Target, a bacterial DUF4160 domain-containing protein: MPKALLDFMGYTFYFYSEEGNEPVHVHVSKGKPSDNAAKFWIKRDSIELERRGNIPQKDLKRIQKYICANRADIIARWYEYFGL

Starting antibody Fv: VH: QVQLVQSGAEVKKPGASVKVSCKAFGYTFTKHAIHWVRQAPGQGLEWVGWINPKNGRTNYAQKFQGRVTMTRDTSISTAYMELSRLRSDDTAVYYCARFEFSYYFGYYLVYWGQGTMVTVSS VL: DIQMTQSPSSVSASVGDRVTIACRASQSVDDDLNWYQQRPGKAPQLLIYAASRLQSGVPSRFSGSGSGTDFTLTINSLQPEDFATYYCQQTLYIRPTFGGGTKLEIK

A model of the two together, with the target as the first chain:
């Protein structure tokens, strides 16, 4: 699982290494990657929460801010990893 | 200046394999994917797949899964596309191409190789 | 994989005409849609990216519009060099796919 961003608040931010055919997104899990990870779509001007997974509501806003502040880095690493 | 230079034309018989090369100039080879696109005579463009030269990862169009293999040699900045079990309908010009990336505007193919004609005939 | 459908498959027109070419995606591709021109015997060349942005050096008679699933390329006042085949391509998804092409022929 390649990392999309550095760990933040004990959360791991990652891509699946065997991605299907989907737009840019990131999975977020507390600690190690899990089946119940959150998923965010990463667009050039926004992020969209697809599912919250097991992220507690109290952490969600700060995680969203962290992802939003780093959209450019996530997009760049996605294209670097998936060959675009 | 970014440039992609492909190997010469090939004539093959059905059932054979062909390997087309694409040598990159004018940029850091490992920083950008190489895409392969083919075009049968009188037909449209068909995306075949891409390779990430940094890590060797590939993604193939469903139609070519199991018959195409993309590789690269980073020491000579060269990507390869090999197509096996050739049929007459694989006759096409095969292009390598590279995207340009803009954070604000996404990805678009700007740099194309000159194309390699592959003819499959009995 | 995302299906890209172009219409018409061919069009005949005269120098000076206005032509529109449609591209439809099987599901939304946002504005991640490119248009390419291919002259006979040549590699394709980028015309428009991000649905509506002209590539450097492309004449202003070309324009693109649309978002989501429906896109249009428009050529105002056709010139002799515009008789070529035009392709759309989506790049939102990892496997970028092309439309089937629209051949623009002289009437």
């Amino acid at each position: 699982m390649p990392k999309a961003l550095l760990d933040f608040m004990g959360y791991t931010f990652y891509f699946y290494s065997e991605e299907g055919n989907e737009p840019v997104h990131v999975h977020v899990s507390k600690g190690k990657p899990s089946d119940n990870a959150a998923k965010f779509w990463i667009k050039r001007d926004s992020i969209e929460l697809e599912r919250r997974g097991n992220i507690p509501q109290k952490d969600l806003k700060r995680i969203q801010k962290y992802i939003c502040a780093n959209r450019a880095d996530i997009i760049a690493r996605w294209y670097e990893y998936f060959g675009l | 200046q970014v440039q992609l230079v492909q190997s010469g034309a090939e004539v093959k018989k059905p059932g054979a394999s062909v390997k087309v090369s694409c040598k990159a100039f004018g940029y850091t080879f490992t920083k950008h994917a190489i895409h392969w696109v083919r075009q049968a005579p009188g037909q449209g463009l068909e995306w075949v797949g891409w390779i990430n030269p940094k890590n060797g990862r590939t993604n193939y169009a469903q139609k070519f899964q199991g018959r195409v293999t993309m590789t690269r040699d980073t020491s000579i900045s060269t990507a390869y596309m090999e197509l096996s079990r050739l049929r007459s309908d694989d006759t096409a010009v095969y292009y390598c191409a590279r995207f340009e990336f803009s954070y604000y505007f996404g990805y678009y193919l700007v740099y194309w190789g000159q194309g390699t004609m592959v003819t499959v005939s009995s | 994989d995302i299906q890209m459908t172009q219409s018409p498959s061919s069009v005949s027109a005269s120098v000076g005409d206005r032509v529109t070419i449609a591209c439809r995606a099987s599901q939304s591709v946002d504005d991640d849609l490119n248009w390419y021109q291919q002259r006979p015997g040549k590699a394709p060349q980028l015309l428009i990216y991000a649905a509506s942005r002209l590539q450097s050096g492309v004449p202003s008679r070309f324009s693109g519009s649309g978002s989501g699933t429906d896109f249009t390329l428009t050529i105002n006042s056709l010139q002799p060099e515009d008789f070529a085949t035009y392709y759309c391509q989506q790049t939102l998804y990892i496997r970028p796919t092309f439309g089937g092409g629209t051949k623009l022929e002289i009437k």

Binder residues carry H: or L: for the heavy or light chain, and target residues have no prefix. Numbering is sequential along each chain. Every structure and outcome here is predicted, with no input from binding measurements.

The site combines the target's C-terminal helix and tail (Ala72 to Leu84), an acidic loop (Ser17 to Pro23) and the basic pair Lys43 and Arg44. In the starting design, CDR-H2 meets the end of the helix, while CDR-H3 lays aromatic rings along it. CDR-L3 follows Asn21 to Pro23 and reaches Trp78 and Phe82. Aspartates in CDR-L1 face the basic pair. Each variant is built on and compared with the incumbent, the best design so far.

## Variant 1: H:W50F, L:I94W

This pair is predicted to be very harmful. In the incumbent, H:Trp50 and L:Ile94 both rest against Phe82, and the isoleucine also touches Trp78. The variant has no reliable pose, so contacts cannot explain the result. Shrinking one side chain while enlarging the other may spoil their fit around Phe82.

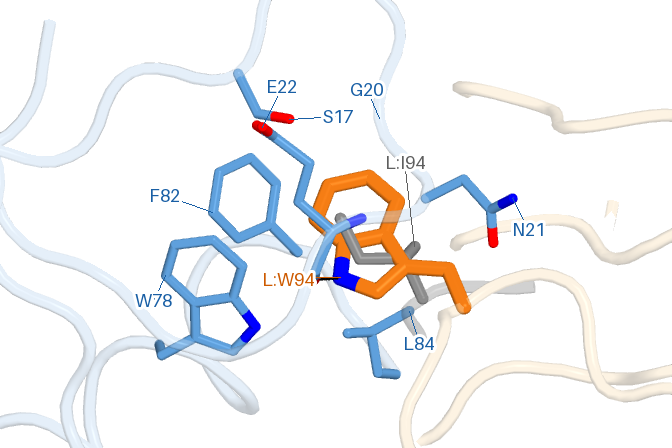
L:I94W near Asn21, Trp78 and Phe82, with the old side chain gray, the new one orange and target residues blue. Dashes in these pictures mark polar contacts in a single prediction; only those that persist from model to model count as bonds in the text.

## Variant 2: H:R57K, H:F101R

The variant ranks higher and becomes the incumbent. H:Lys57 keeps the Glu18 salt bridge and the hydrogen bond to the Ser17 backbone, though it no longer bonds to Tyr81. H:Arg101 leaves Ile75, stays against Tyr79 and reaches Leu84, hydrogen-bonding to its backbone. H:Asn55 gains a bond to the Tyr81 backbone. A positive side chain plausibly suits the target's C-terminus, but neither mutation is tested alone.

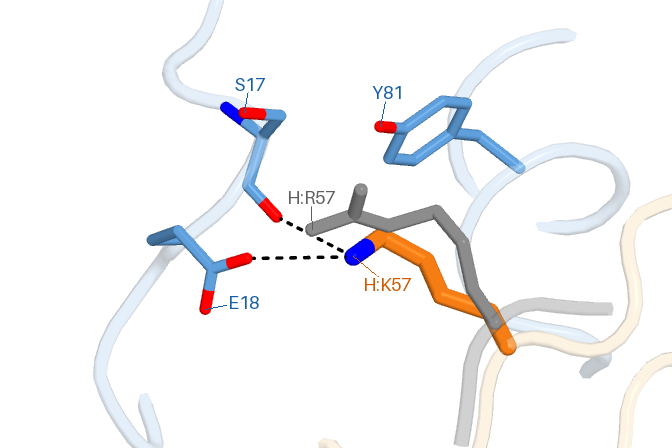
H:R57K beside Ser17, Glu18 and Tyr81.

## Variant 3: H:N52Y, L:R95L

These mutations come out behind in the prediction. H:Tyr52 still touches Gly83 but loses the asparagine's hydrogen bonds to the Glu80 and Tyr81 backbone, and the H:Asn55 bond goes too. L:Leu95 preserves the contacts with Asn21, which makes the lost bonding at the helix end the likelier cause.

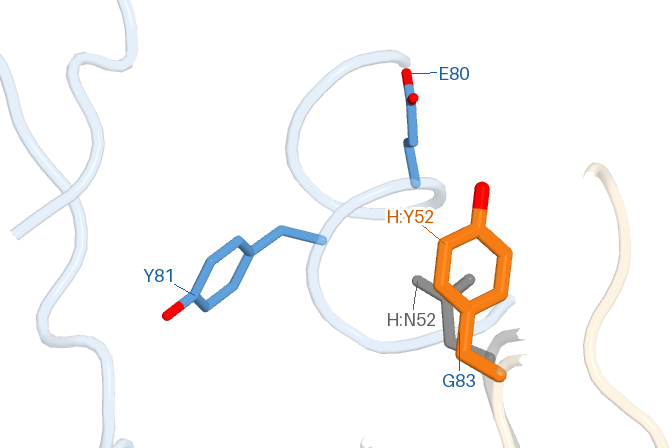
H:N52Y with Glu80, Tyr81 and Gly83.

## Variant 4: H:R101F, L:R95P

The combination is computed to be strongly unfavorable, and no dependable pose emerges. H:Arg101, which contacts Tyr79 and Leu84, reverts to a residue the starting design accommodates. Suspicion therefore falls on L:Pro95: the incumbent bonds to Asn21 through the backbone here, and proline both restricts the backbone and lacks an amide hydrogen.

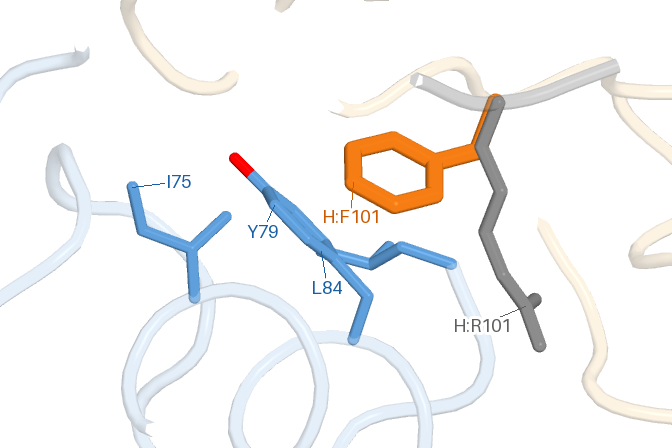
H:R101F near Ile75, Tyr79 and Leu84.

## Variant 5: H:F105Y, H:Y107P, L:R95P

This set ranks far lower. In the incumbent, H:Phe105 only grazes Arg44, H:Tyr107 lies against Tyr79 and Leu84, and L:Arg95 holds Asn21. The variant cannot be placed with confidence. Prolines in both CDR3 loops may distort them, though the effects cannot be separated.

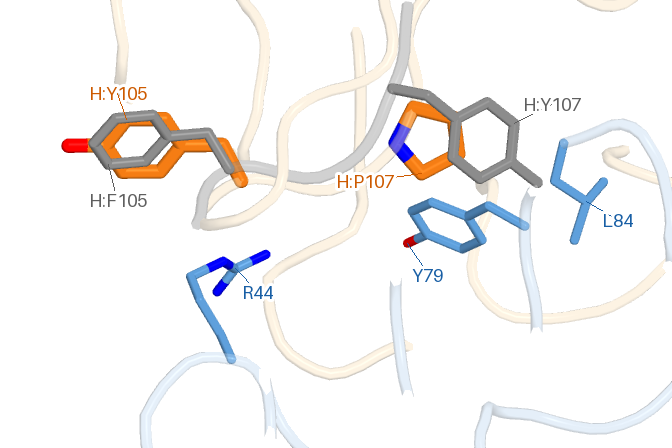
H:Y107P and H:F105Y with Arg44, Tyr79 and Leu84.

## Variant 6: L:D31R, L:Y93I, L:I94P

Together these are predicted to be harmful. L:Arg31 replaces a salt bridge to Arg44 with a like charge. L:Ile93 keeps the tyrosine's partners, but L:Pro94 gives up Trp78, Phe82 and the backbone bond to Asn21. CDR-H2 also loses its bonds to the Tyr81 backbone. A new bond from L:Asp1 to Asn21 apparently does not compensate.

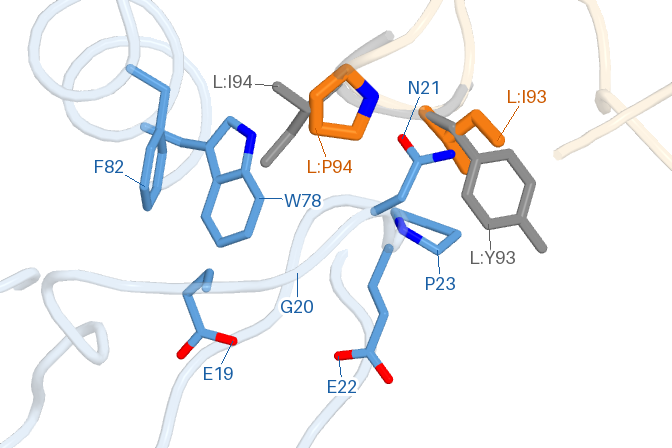
L:I94P and L:Y93I beside Glu19 to Pro23, Trp78 and Phe82.

## Variant 7: H:Y107T, L:I94M

The pair comes out ahead in the prediction, and both mutations carry forward. L:Met94 retains Trp78, Phe82 and the Asn21 backbone bond while extending to Glu19. The smaller H:Thr107 keeps Tyr79 and releases Leu84, which now meets H:Pro53 and H:Asn52, the latter leaving Gly83. H:Asn59 gains a bond to the Gly20 backbone. Flexible methionine may fit the aromatic patch better, but either mutation could drive the gain.

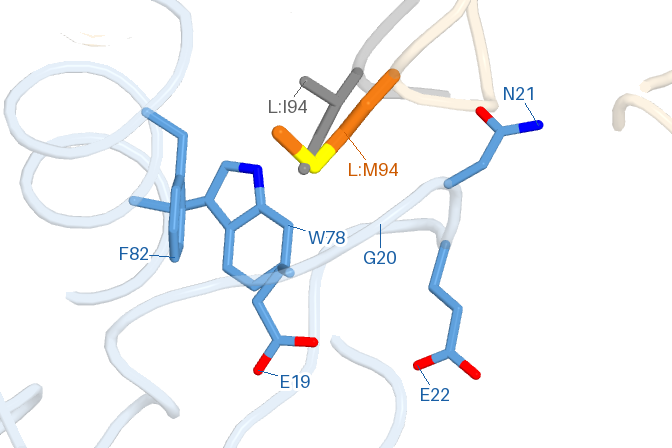
L:I94M among Glu19, Asn21, Trp78 and Phe82.

## Variant 8: H:K31A, H:F99D

The prediction puts this variant far behind. H:Lys31 has only a faint contact with Leu84 to lose. H:Phe99, however, covers Tyr79, Gly83 and Leu84, whereas aspartate scarcely reaches Leu84. The H:Asn52 bond and H:Lys54 salt bridge to Glu80 also vanish. A carboxylate is probably a poor match for this nonpolar surface near the negatively charged chain end.

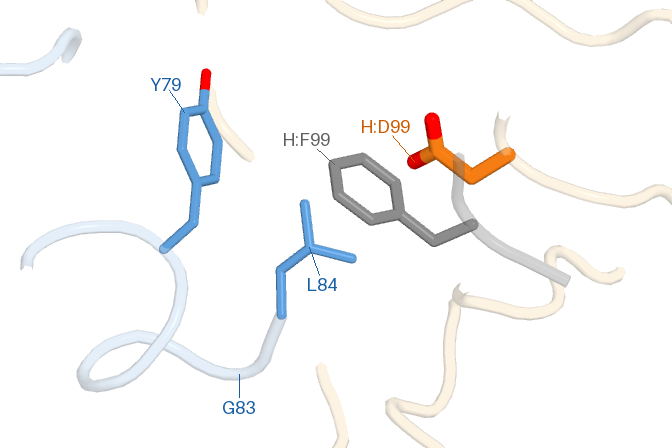
H:F99D with Tyr79, Gly83 and Leu84.

## Variant 9: H:N52M, L:D31Y

These two are computed to be unfavorable. H:Met52 loses the bond to the Glu80 backbone, which its side chain cannot donate, along with the Leu84 contact. The neighboring H:Pro53 and H:Asn55 contacts go as well. L:Tyr31 forfeits the Arg44 salt bridge, so either site could contribute.

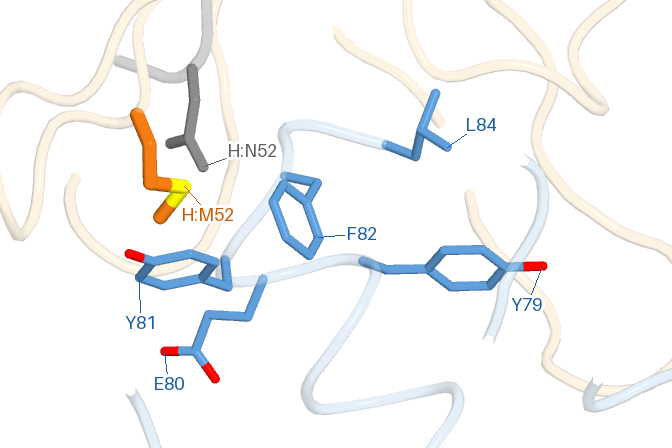
H:N52M near Tyr79 to Phe82 and Leu84.

## Variant 10: H:F105Y, L:L92P

This variant ranks much lower and yields no trustworthy pose. In the incumbent, L:Leu92 sits against Pro23, while H:Phe105 makes only marginal contact with Arg44. Another proline disturbing CDR-L3 is a reasonable guess, although H:F105Y, also present in variant 5, cannot be cleared.

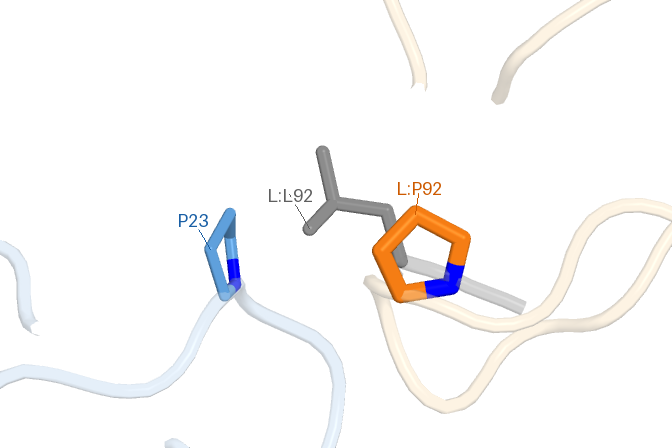
L:L92P beside Pro23.

## Variant 11: H:N52M, H:G106W, H:T107W

The three mutations come out behind in the prediction. H:Trp106 leans on Arg44, H:Trp107 keeps Tyr79, and H:Phe105 picks up contacts with Arg44, Ile75 and Ala76. Against that, H:Met52 again loses the Glu80 bond and Leu84, and H:Phe99 leaves Tyr79. The new CDR-H3 contacts seem insufficient to offset those losses.

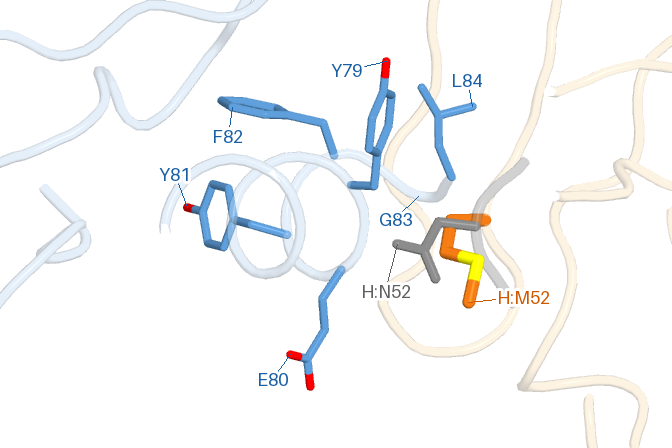
H:N52M with the stretch from Tyr79 to Leu84.

## Variant 12: H:T30D, H:N52D

The two aspartates are predicted to be very harmful. The pose shifts, H:Asp30 loses a slight contact with Leu84, and H:Asp52 is left touching Gly83. Contacts from H:Trp50, H:Pro53 and H:Asn55 also drop away. Aspartate has asparagine's shape but lacks its donor group, so it probably cannot satisfy the carbonyls at the helix end, and the added charges may repel Glu80.

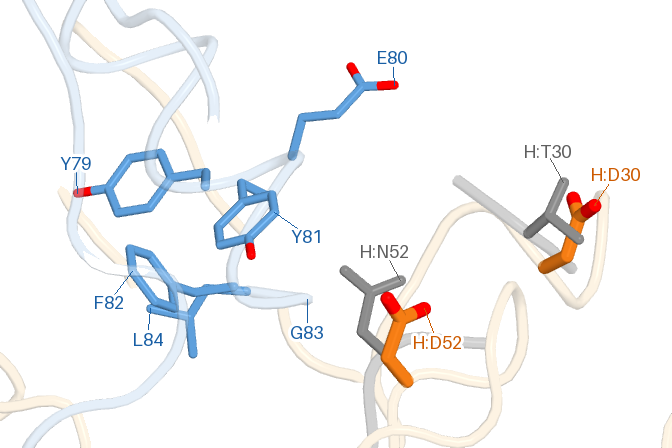
H:N52D and H:T30D near Tyr79 to Leu84.

## Variant 13: H:F99W, L:M94K, L:R95Q

This combination is computed to be strongly unfavorable. H:Trp99 keeps Leu84 but loses Tyr79 and Gly83, and CDR-H2 contacts rearrange. L:Gln95 preserves the Asn21 contacts, while L:Lys94 adds bonds to the Glu19 and Gly20 backbone. Those bonds may not repay the cost of placing a charge against Trp78 and Phe82, or the larger ring of H:Trp99 may fit badly.

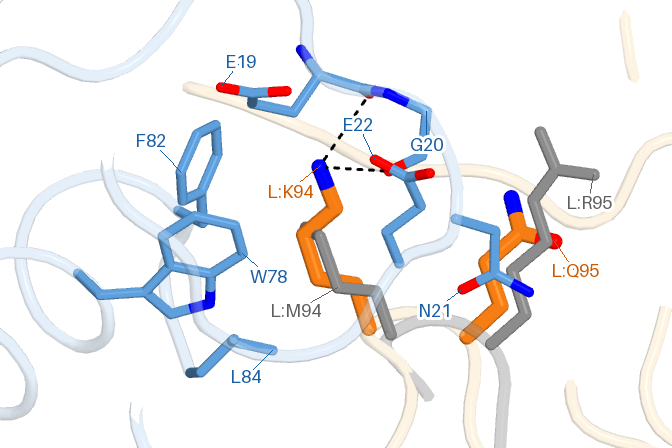
L:M94K and L:R95Q with Glu19 to Glu22, Trp78, Phe82 and Leu84.

## Variant 14: H:T30L, H:N52W

The pair ranks far lower. H:Leu30 makes no lasting contact, and H:Trp52 trades the Glu80 bond and Leu84 for Gly83. H:Pro53 and H:Asn55 lose their partners, while H:Lys57 switches its hydrogen bond from Ser17 to Tyr81. The bulky indole appears to displace the rest of CDR-H2.

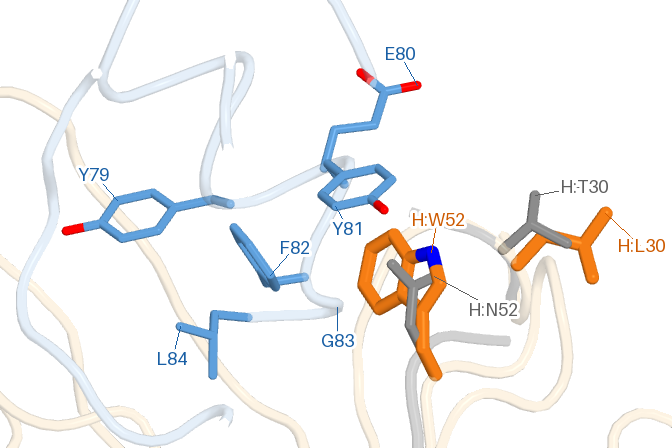
H:N52W and H:T30L beside Tyr79 to Leu84.

## Variant 15: H:H32I, H:F105E

These mutations are predicted to be harmful. Both positions only brush the target before and after, and H:Glu105 forms no salt bridge with Arg44. Around the tail, H:Asn52 and H:Pro53 lose Leu84 as H:Trp50 gains it, and H:Ala33 adds a backbone bond to Gly83. These exchanges offer no clear explanation.

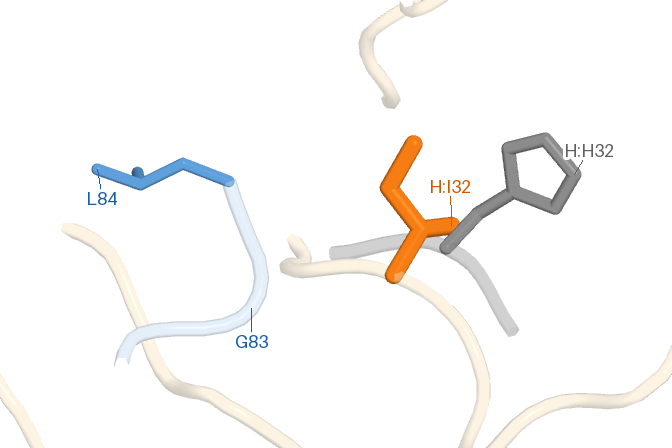
H:H32I near Gly83 and Leu84.

## Variant 16: H:N52Y, H:F99L, L:Y93S

This set comes out far behind in the prediction, without a credible pose. It alters the residue bonding to Glu80, the ring covering Tyr79 and the tail, and the ring lying along Asn21 to Pro23. Weakening several parts of the interface at once is a likely cause, but no single mutation can be blamed.

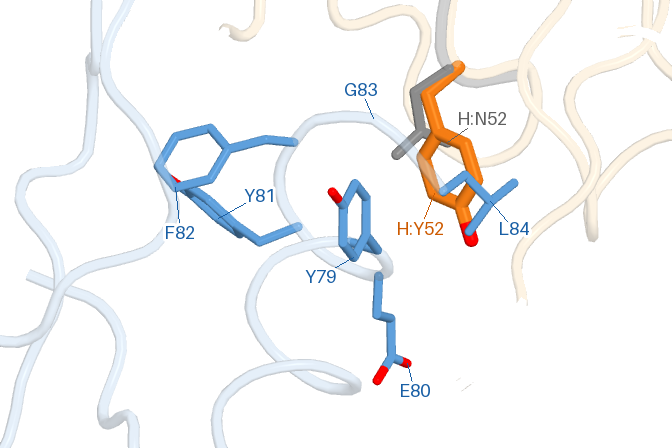
H:N52Y near Tyr79 to Leu84, with the variant overlaid on the incumbent's pose.

## Variant 17: H:N59Y, H:R101F

The result is computed to be unfavorable. H:Tyr59 keeps the Gly20 bond and adds Glu19 and Asn21. H:Phe101 touches Ile75 and Ala76 as well as Tyr79, and the evident loss is H:Pro53 against Leu84. The contacts do not account for the outcome, a reminder that touching more of the target need not improve a design.

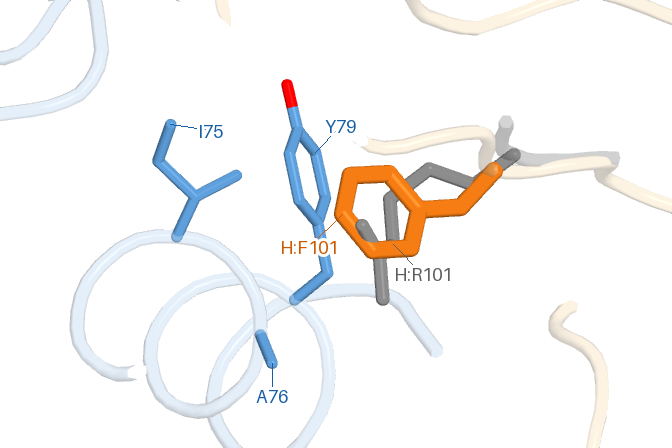
H:R101F with Ile75, Ala76 and Tyr79.

## Variant 18: H:G106A, H:L109F, L:D31S

Together these are predicted to be helpful, and all three are kept. H:Ala106 grazes Arg44 as the glycine does, position H:109 remains without steady target contact, and L:Ser31 gives up a salt bridge to Arg44. The visible gain is indirect: H:Phe105 settles against Arg44 and takes over Ala72 and Ile75 from H:Tyr103. The heavy-chain mutations may reshape CDR-H3, though none of the three is isolated.

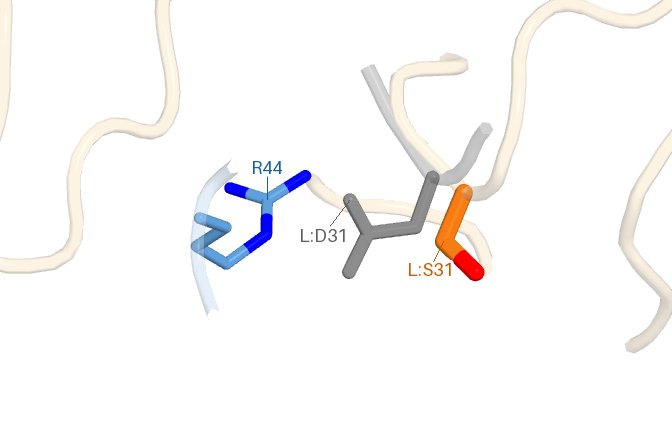
L:D31S beside Arg44.

## The resulting design and what the target favors

Variant 18 is the best overall. It ranks far higher than the start, has a confidently predicted interface, and carries H:R57K, H:F101R, H:G106A, H:Y107T, H:L109F, L:D31S and L:I94M.

Final sequence: VH: QVQLVQSGAEVKKPGASVKVSCKAFGYTFTKHAIHWVRQAPGQGLEWVGWINPKNGKTNYAQKFQGRVTMTRDTSISTAYMELSRLRSDDTAVYYCARFERSYYFATYFVYWGQGTMVTVSS VL: DIQMTQSPSSVSASVGDRVTIACRASQSVDSDLNWYQQRPGKAPQLLIYAASRLQSGVPSRFSGSGSGTDFTLTINSLQPEDFATYYCQQTLYMRPTFGGGTKLEIK

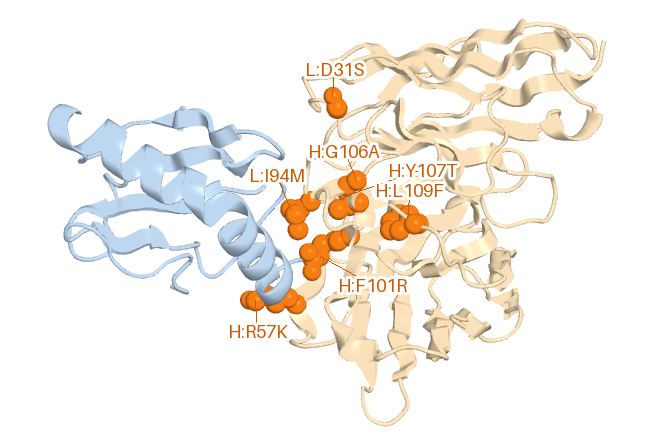
The final complex, with the target pale blue, the binder pale orange and side chains that differ from the start as orange spheres.

Every variant combines mutations, so preferences at single positions are inferences. At the helix end, the predictions favor small hydrogen-bond donors: H:Asn52 bonds to the Glu80 and Phe82 backbone, and H:Asn55 to that of Tyr81. All variants replacing H:Asn52 with tyrosine, methionine, aspartate or tryptophan rank lower. Nearby, H:Lys54 pairs with Glu80, while H:Lys57 and H:Asn59 bond to the backbone of the acidic loop.

On the helix face and tail, they favor nonpolar side chains of fitting size: H:Trp50 on Phe82, H:Phe99 on Tyr79 and Leu84, H:Phe105 on Ala72 and Ile75, and flexible L:Met94 on Trp78 and Tyr79. Arginine appears preferable to phenylalanine at H:101. CDR-L3 fares best with L:Leu92 and L:Tyr93 against Pro23 and with backbone bonds from L:94 and L:95 to Asn21. Acidic L:Asp30 and L:Asp32 serve Lys43 and Arg44, while the best design does without the L:31 salt bridge.

The predictions argue against proline in either CDR3 loop at the positions tried, against replacing H:Asn52 or H:Phe99, and against negative charge near the target's C-terminus. More tentatively, they disfavor a bulky or charged residue at L:94.